Biochemist: A tryptophan in a helix is the most distinctive residue of this site, on a bacterial AlpA family transcriptional regulator.

The target sequence is: MADQAPTEERADDAPEKDEEEQRSTIYMLWPEVMRESTLSKTVIQRLMKRGKFPLPVQLSPNRVAWVRSEFEEWDEAKKRERALEVEAA

The starting nanobody, numbered sequentially along its chain, is: QVQLVESGGGLVQAGGSLRLSCAASGRASGIQLTGWFRQAQGKEREFVATINRIDGSTYYTNSVKGRFTISRDDATNTVYLQMNSLKPEDTAIYYCAARLFDLDSGGLRPSDYSYWGQGTQVTVSS

Folding the sequences together gives this model.
Amino acid sequence: MADQAPTEERADDAPEKDEEEQRSTIYMLWPEVMRESTLSKTVIQRLMKRGKFPLPVQLSPNRVAWVRSEFEEWDEAKKRERALEVEAA
Amino acid sequence: QVQLVESGGGLVQAGGSLRLSCAASGRASGIQLTGWFRQAQGKEREFVATINRIDGSTYYTNSVKGRFTISRDDATNTVYLQMNSLKPEDTAIYYCAARLFDLDSGGLRPSDYSYWGQGTQVTVSS
């Protein structure tokens, strides 16, 4: 799949990647969320289904995004959990 | 982004009942974990009950098991705490708290929650 973790909104490869270089200070799109979490789309979707990952907002009929501060809260909580698991192991 | 408003507190005789409500607004449909905490005069805020939105599982502190019931209405984004068989030691300010994701190893501490209501006073007279 040349569409780098193809999604409903990423159907093709490198030539169409120019828009994801723009970064919102408030919102994160799929490429940024996957990059910053180091999780695949499949894993993030599974976590959201289980309530273990913050849900995106619908910005328009064709656009979802995560609120950056909500992602950062999740990331902080996961770092705390990992520290506890290492200590207990 | 999420606002929580508690209601339903008041003065009640020992043995009586109250139902607290926690109405969520704003981005409330993203709430995955809701909890109730309480703070008695001169004490730290303590865990009372929590409910997970996805699987509906609940957890209660031991002193309220069998007397308190937490429940959720997704249509109104409201979580309830039904308090029966109230005792004077239940007197406290009750706080609703919410988080936009569930935790694998948490939910029992105030620091596990990002959004808080203003609290509602419950006073149980003997």
């Amino acid at each position: 799949m040349a569409d780098q973790a193809p999604t409903e909104e990423r159907a093709d490869d490198a030539p169409e990647k120019d828009e994801e270089e723009q970064r919102s200070t408030i919102y994160m799109l799929w490429p940024e969320v996957m990059r910053e979490s180091t999780l695949s789309k499949t894993v993030i979707q599974r976590l959201m289904k289980r309530g273990k990952f913050p849900l995106p907002v619908q910005l328009s009929p064709n656009r979802v995004a995560w609120v950056r501060s909500e992602f950062e809260e999740w990331d902080e909580a996961k770092k705390r959990e990992r520290a506890l698991e290492v200590e207990a192991a | 982004q999420v606002q929580l408003v508690e209601s339903g507190g008041g003065l009640v005789q020992a043995g009586g009942s109250l139902r607290l409500s926690c109405a969520a607004s704003g981005r409330a449909s993203g709430i995955q974990l809701t909890g109730w905490f309480r703070q008695a005069q001169g004490k730290e805020r303590e865990f009372v009950a929590t409910i997970n939105r996805i699987d509906g599982s609940t957890y209660y502190t031991n002193s309220v098991k069998g007397r308190f019931t937490i429940s959720r209405d997704d249509a109104t984004n409201t979580v309830y705490l039904q308090m029966n068989s109230l005792k004077p030691e239940d007197t406290a300010i009750y706080y609703c708290a919410a988080r936009l994701f569930d935790l694998d190893s948490g939910g029992l501490r105030p620091s596990d929650y990002s959004y808080w209501g203003q609290g509602t006073q419950v006073t149980v007279s003997s």

Structural biologist: Every structure here, and every verdict on binding, is computed rather than measured.

Biochemist: The starting binder has no reliable pose, so its Gly30 in CDR1 has no known partner. Does G30A undermine binding?

Structural biologist: No, predicted binding improves, and this becomes the incumbent, our best so far. Ala30 only grazes target Leu55, so the benefit may come from a less flexible loop.

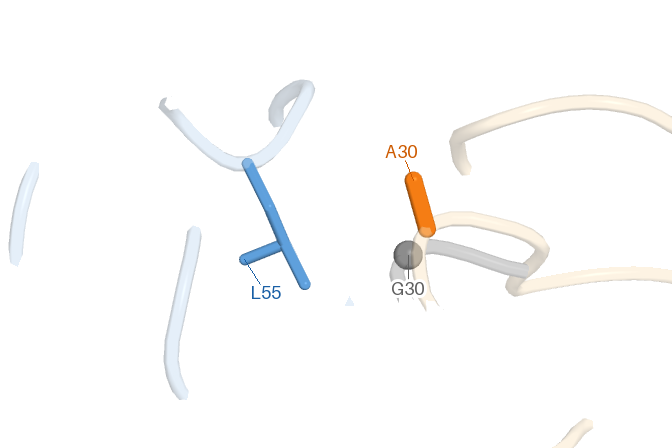
G30A beside target Leu55, with the old side chain gray, the new one orange and target residues blue. Dashes in these pictures mark polar contacts in a single prediction; the discussion ignores those that don't recur across predictions.

Biochemist: Binder Ile54 in CDR2 rests against target Arg50. Asp102 in CDR3 forms a salt bridge with target Lys52 and a backbone hydrogen bond with Gly51. Do I54V and D102V make a better or worse binder?

Structural biologist: A far better one in the model, and both carry forward. Val54 still meets Arg50, Val102 keeps the backbone bond, and binder Leu103 reaches target Lys78. The salt bridge appears dispensable, though neither mutation can claim the gain alone.

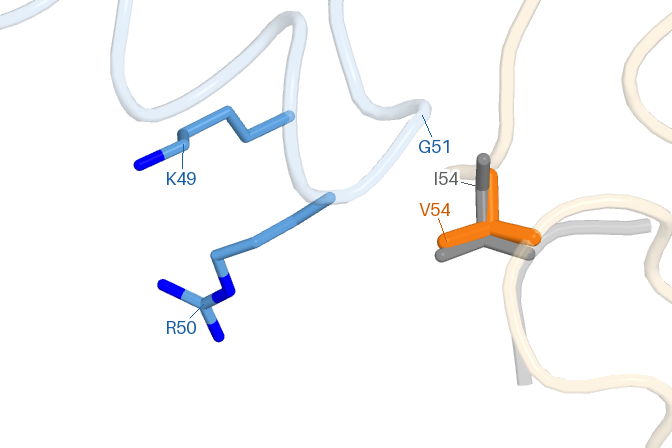
I54V near target Lys49, Arg50 and Gly51.

Biochemist: In CDR1, Arg27 pairs with target Glu70, touches Val67 and hydrogen-bonds to the Leu55 backbone. In CDR3, Val102 bonds to target Gly51 and Ser105 to Glu81. Is the R27I, V102F, S105R design better than the incumbent?

Structural biologist: No, it is predicted to be far poorer, with no dependable pose. Isoleucine cannot supply arginine's polar bonds, but the bulkier CDR3 residues could also contribute.

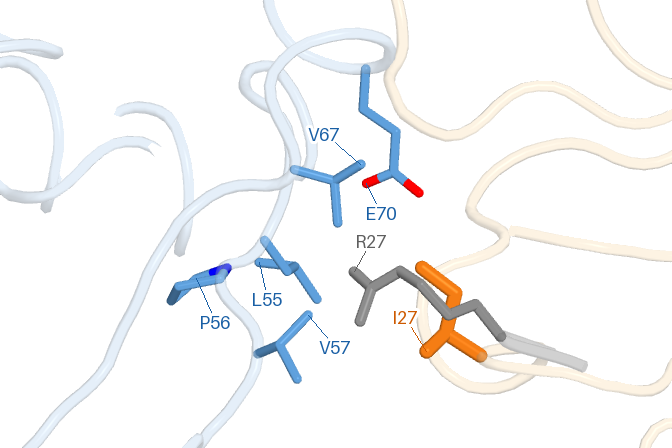
R27I near target Leu55, Val67 and Glu70.

Biochemist: Arg27 holds target Glu70 and Leu55, while binder Ser29 and Arg109 merely brush target Leu55 and Leu84, respectively. Are R27N, S29V and R109W likely to strengthen binding?

Structural biologist: No, they probably weaken it greatly, and the pose is again uncertain. Short, neutral asparagine cannot form the salt bridge, which is one possible cause.

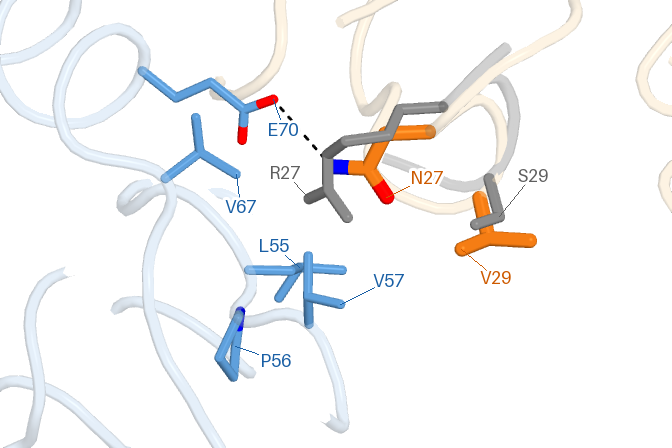
R27N and S29V near target Leu55, Val67 and Glu70.

Biochemist: In CDR3, Phe101 nestles against target Phe53, Glu73, Trp74 and Ala77. Val102 bonds to target Gly51, and Leu103 lies along Ala77, Lys78 and Glu81. Determine whether binding rises after F101M, V102Q and L103N.

Structural biologist: No, predicted binding falls sharply, and no trustworthy pose emerges. Removing the ring and making its neighbors polar probably dismantles a hydrophobic patch.

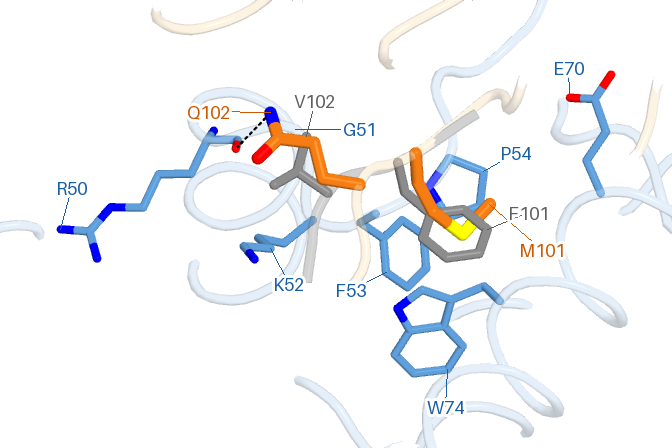
F101M and V102Q near target Gly51, Phe53 and Trp74.

Biochemist: Phe101 sits by target Phe53 and Trp74. Also in CDR3, Asp104 engages target Lys52 by charge and Glu81 through its backbone, and Ser114 skims Glu73. Do F101W, D104E and S114K undermine the incumbent?

Structural biologist: Yes, severely, by prediction. Trp101 adds target Lys52 and Pro54, and Lys114 leans on Glu73, but the Lys52 salt bridge and binder Ser105's bond to Glu81 disappear. The larger ring may fit poorly despite touching more, though its effect is not isolated.

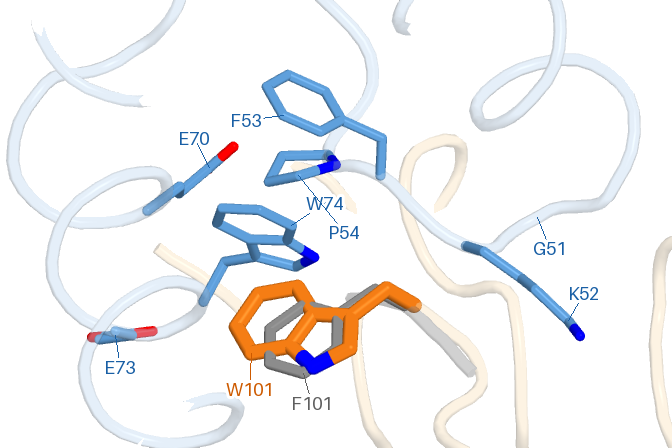
F101W among target Lys52, Phe53, Pro54 and Trp74.

Biochemist: Thr34 in CDR1 and Pro110 in CDR3 make no lasting target contact. Is the binder better or worse with T34S and P110E?

Structural biologist: Neither; its predicted binding stays comparable, and the incumbent stands. Both remain off the interface, which may explain the tolerance, although contacts with target Lys78 and Glu81 loosen elsewhere.

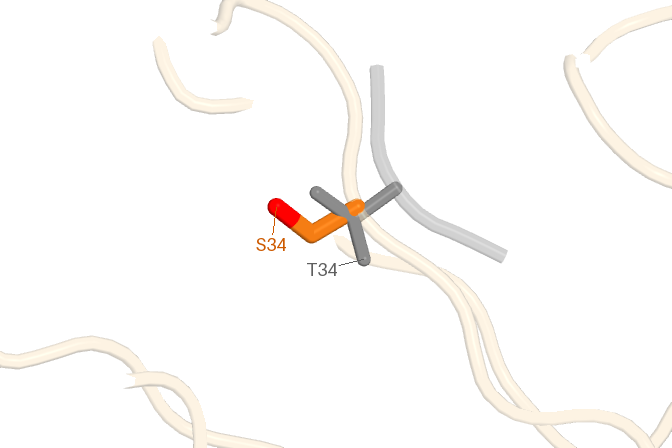
T34S, with no target residue close enough to draw.

Biochemist: Thr34 makes no steady contact, CDR3's Arg99 lies near the like-charged target Arg80, and Asp104 engages target Lys52 and Glu81. Does the T34S, R99A, D104G design beat the incumbent?

Structural biologist: Yes, it is the better binder in the model, and all three carry forward. Ala99 removes the likely repulsion, while Gly104 gives up the salt bridge but keeps the backbone bond to Glu81. Binder Gln1 and Gln32 gain hydrogen bonds to target Ser69 and the Phe53 backbone, respectively. Charge relief or loop flexibility could be responsible.

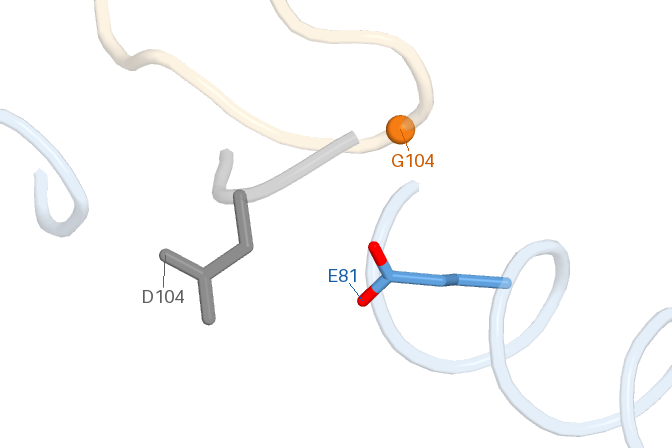
D104G beside target Glu81, with the old binder laid onto the new pose.

Biochemist: Binder Leu103 lies against target Ala77 and Lys78. Is L103Y likely to strengthen binding?

Structural biologist: No, it probably weakens it. Tyr103 keeps both partners and adds a hydrogen bond to target Glu81, so the contacts do not explain the decline. Perhaps leucine's smaller, nonpolar shape suits this helix face better.

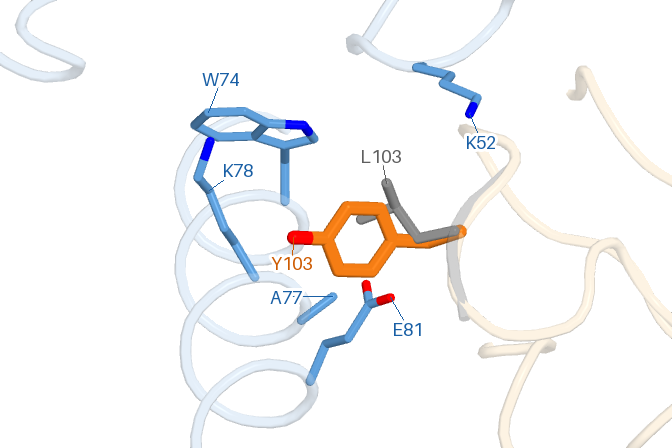
L103Y near target Ala77, Lys78 and Glu81.

Biochemist: Binder Val54 touches target Arg50, and Phe101 now spans target Lys52, Phe53, Pro54, Glu73, Trp74 and Ala77. Determine whether binding rises after V54Q and F101S.

Structural biologist: No, computed binding drops steeply. Gln54 adds target Lys49, but Ser101 retains only Lys52 and Phe53, and binder Gln32 loses its hydrogen bond. Serine probably leaves the ring's pocket largely empty.

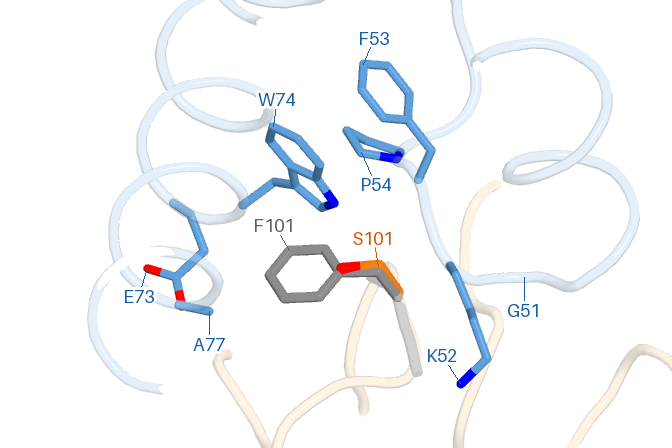
F101S near target Lys52, Phe53 and Trp74.

Biochemist: Binder Phe101 bridges the target's Phe53 loop and Trp74 helix. Does F101L alone undermine that?

Structural biologist: Yes, the predicted loss is large. Leu101 no longer reaches target Glu73 or Ala77, and binder Leu103 and Gly104 lose their hold on the helix. Hydrophobicity alone seems insufficient: the flat ring probably seats this whole stretch of CDR3.

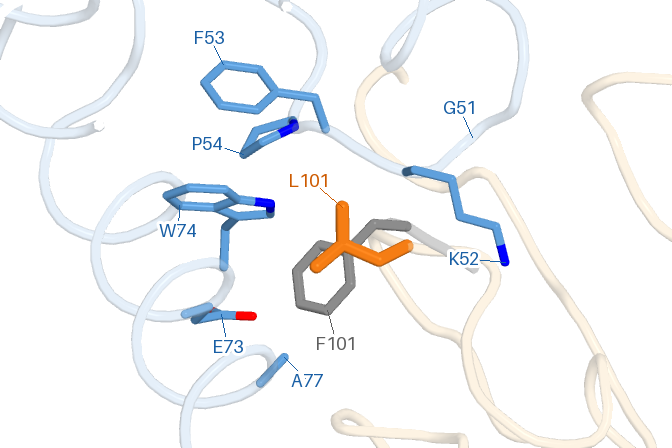
F101L near target Phe53, Glu73, Trp74 and Ala77.

Biochemist: Leu103 covers target Ala77 and Lys78, and Gly104's backbone bonds to target Glu81. Do L103E and G104L give a better or worse binder?

Structural biologist: A worse one, according to the model. Glu103 pairs with target Arg80 but leaves Lys78 and approaches the negative Glu81, while Leu104 keeps the backbone bond and presses against Glu81. Repulsion and lost nonpolar contact may outweigh the new salt bridge.

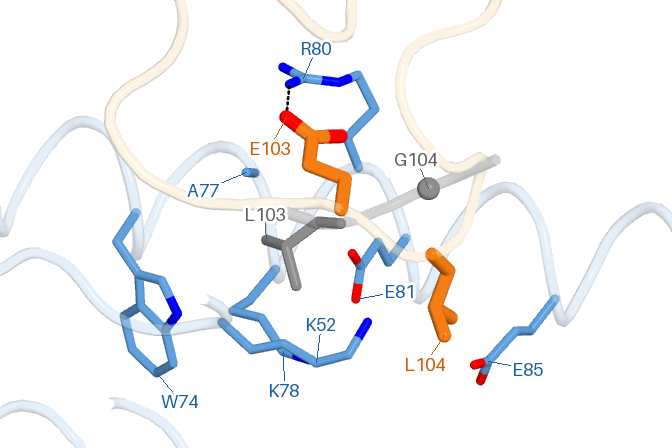
L103E and G104L near target Lys78, Arg80 and Glu81.

Biochemist: Arg27 binds target Leu55 and Glu70, Val54 meets target Arg50, and CDR3's Tyr115 hydrogen-bonds to target Glu73. Is the R27I, V54Y, Y115D design better than the incumbent?

Structural biologist: No, it is expected to be far poorer, and it cannot be placed reliably. Losing arginine and putting aspartate near Glu73 both plausibly hurt against this acidic helix, and Tyr54's share is unknown.

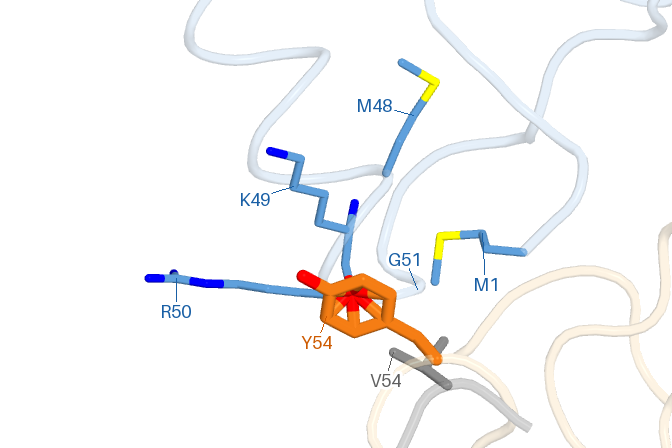
V54Y near target Lys49, Arg50 and Gly51.

Biochemist: Binder Ala30 lightly touches target Leu55 and Glu70, and Phe101 lies between target Phe53 and Trp74. Are A30Y and F101Y likely to strengthen binding?

Structural biologist: No, they probably weaken it drastically, leaving no convincing pose. Tyr30 may crowd the interface, or Tyr101 may bury a hydroxyl without a partner.

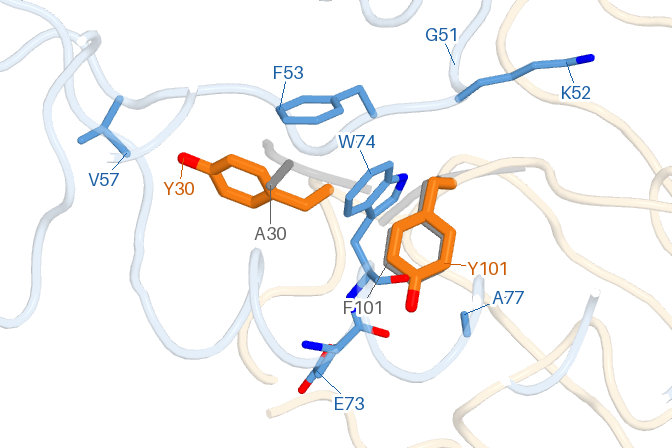
F101Y and A30Y near target Phe53, Val57 and Trp74.

Biochemist: Binder Val54 touches target Arg50, while Val102 rests on target Gly51 and bonds to its backbone. Determine whether binding rises after V54I and V102I.

Structural biologist: No, it stays about flat in the prediction, so the valines remain. Ile54 shifts to Gly51, and Ile102 preserves valine's contacts. Since isoleucine is tolerated at 54, the earlier large gain probably owes more to replacing Asp102.

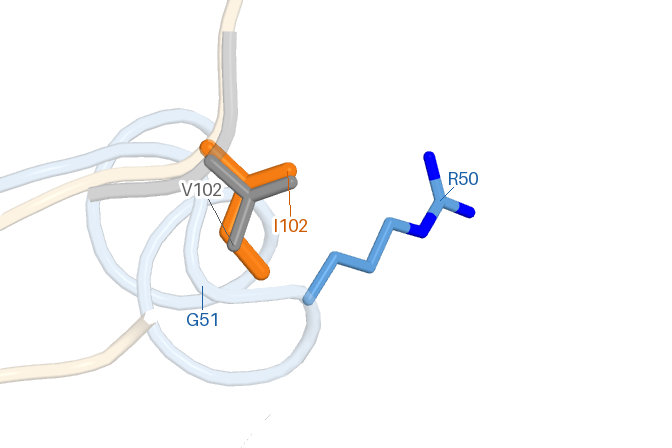
V102I beside target Arg50 and Gly51.

Biochemist: Arg27 links target Glu70 to the Leu55 backbone, and Gly104 bonds to target Glu81. Do R27N and G104S undermine the incumbent?

Structural biologist: Yes, predicted binding suffers badly. Ser104 adds a hydrogen bond to Glu81, and Asn27 manages one to Glu70, but the salt bridge and the Leu55 bond vanish. Arginine's reach and charge probably matter, although serine may share the blame.

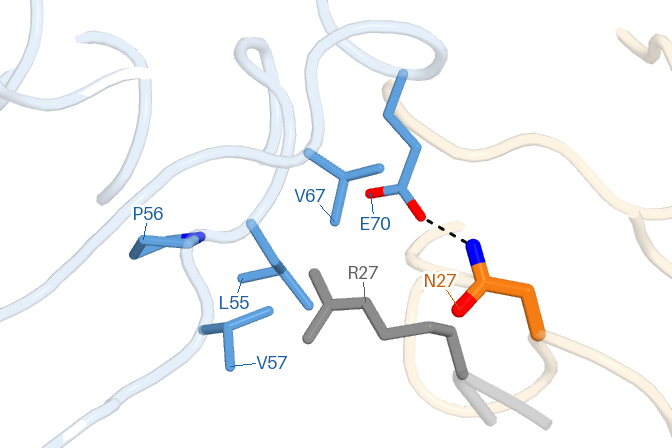
R27N near target Leu55 and Glu70.

Biochemist: Arg27 holds target Leu55 and Glu70, and Phe101 occupies the pocket by target Trp74. Do R27S and F101L together make a better or worse binder?

Structural biologist: A far worse one, as modelled. Ser27 scarcely reaches Glu70, and Leu101 retains only target Phe53, Pro54 and Trp74. F101L is very costly by itself, so this says little about serine.

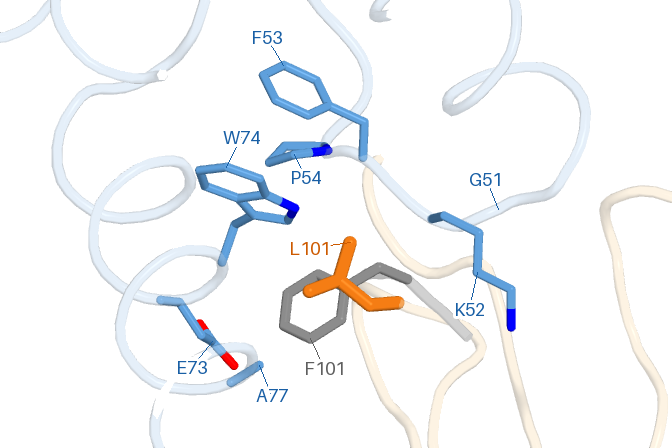
F101L near target Phe53, Pro54 and Trp74.

Biochemist: Binder Val102 contacts target Gly51 and hydrogen-bonds to it, backbone to backbone. Is the V102L design better than the incumbent?

Structural biologist: No, they are predicted to be on par, and valine stays. Leu102 keeps both interactions, suggesting that the exact shape of an aliphatic side chain matters little here.

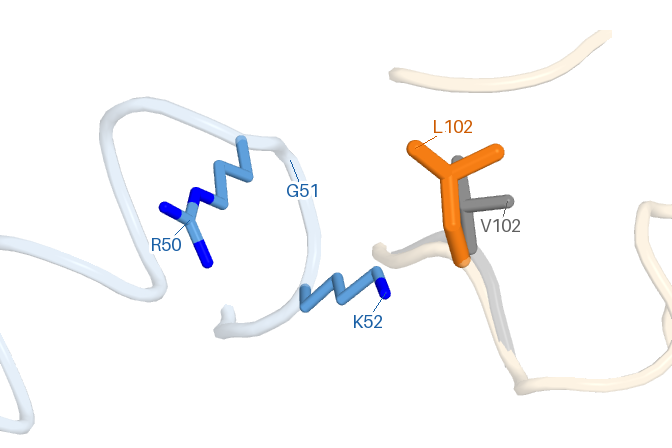
V102L near target Arg50, Gly51 and Lys52.

Biochemist: Gln32 in CDR1 touches target Gly51 and Leu55 and hydrogen-bonds to the Phe53 backbone. Is Q32I likely to strengthen binding?

Structural biologist: No, it is probably neutral, so the incumbent stays. Ile32 keeps the packing without the hydrogen bond, which therefore seems optional.

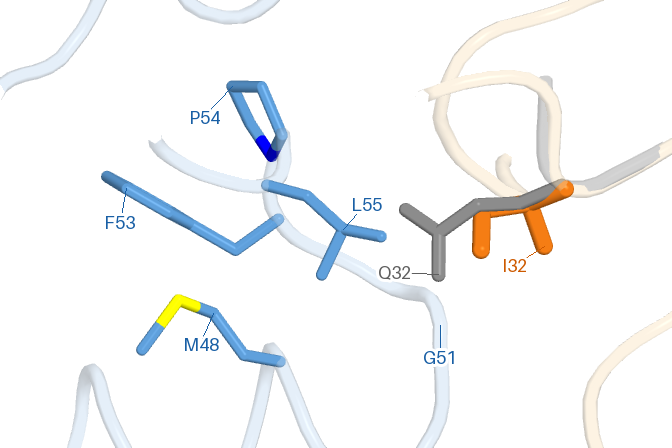
Q32I near target Gly51, Phe53 and Leu55.

Biochemist: Which design is best overall?

Structural biologist: The one carrying G30A, T34S, I54V, R99A, D102V and D104G. It has a confidently modelled interface and is predicted to bind far better than the start.

Its sequence is: QVQLVESGGGLVQAGGSLRLSCAASGRASAIQLSGWFRQAQGKEREFVATINRVDGSTYYTNSVKGRFTISRDDATNTVYLQMNSLKPEDTAIYYCAAALFVLGSGGLRPSDYSYWGQGTQVTVSS

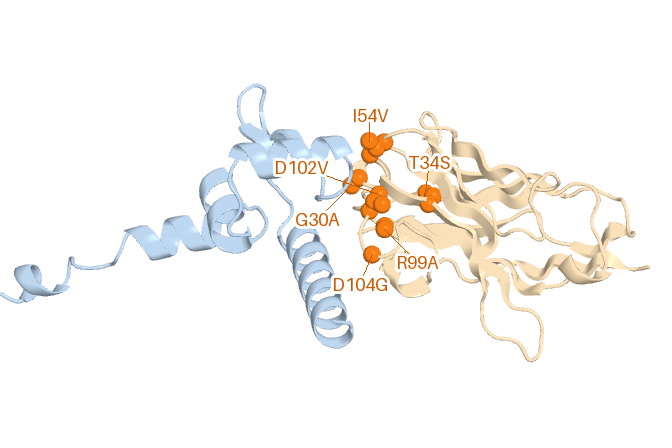
The final complex, with the target pale blue, the binder pale orange and side chains that differ from the start as orange spheres.

Biochemist: What does this target want from a binder?

Structural biologist: The predictions most clearly favor phenylalanine at binder position 101, between the target's Phe53 loop and Trp74 helix. They also favor arginine at 27, reaching target Glu70 and the Leu55 backbone, although it only ever changes alongside other residues.

Around these, they favor valine, isoleucine or leucine at 102, bonded through the backbone to target Gly51, then leucine at 103 against Ala77 and Lys78, and glycine at 104 beside Glu81. The best design also has alanine at binder position 30, valine at 54 against target Arg50, and Tyr115 bonded to target Glu73. Position 32 accepts glutamine or isoleucine.

The predictions argue against replacing Phe101 or Arg27, putting polar side chains at 103, and possibly placing positive charge at 99 near target Arg80. Extra hydrogen bonds or salt bridges do not appear to compensate for disturbing the nonpolar fit of CDR3.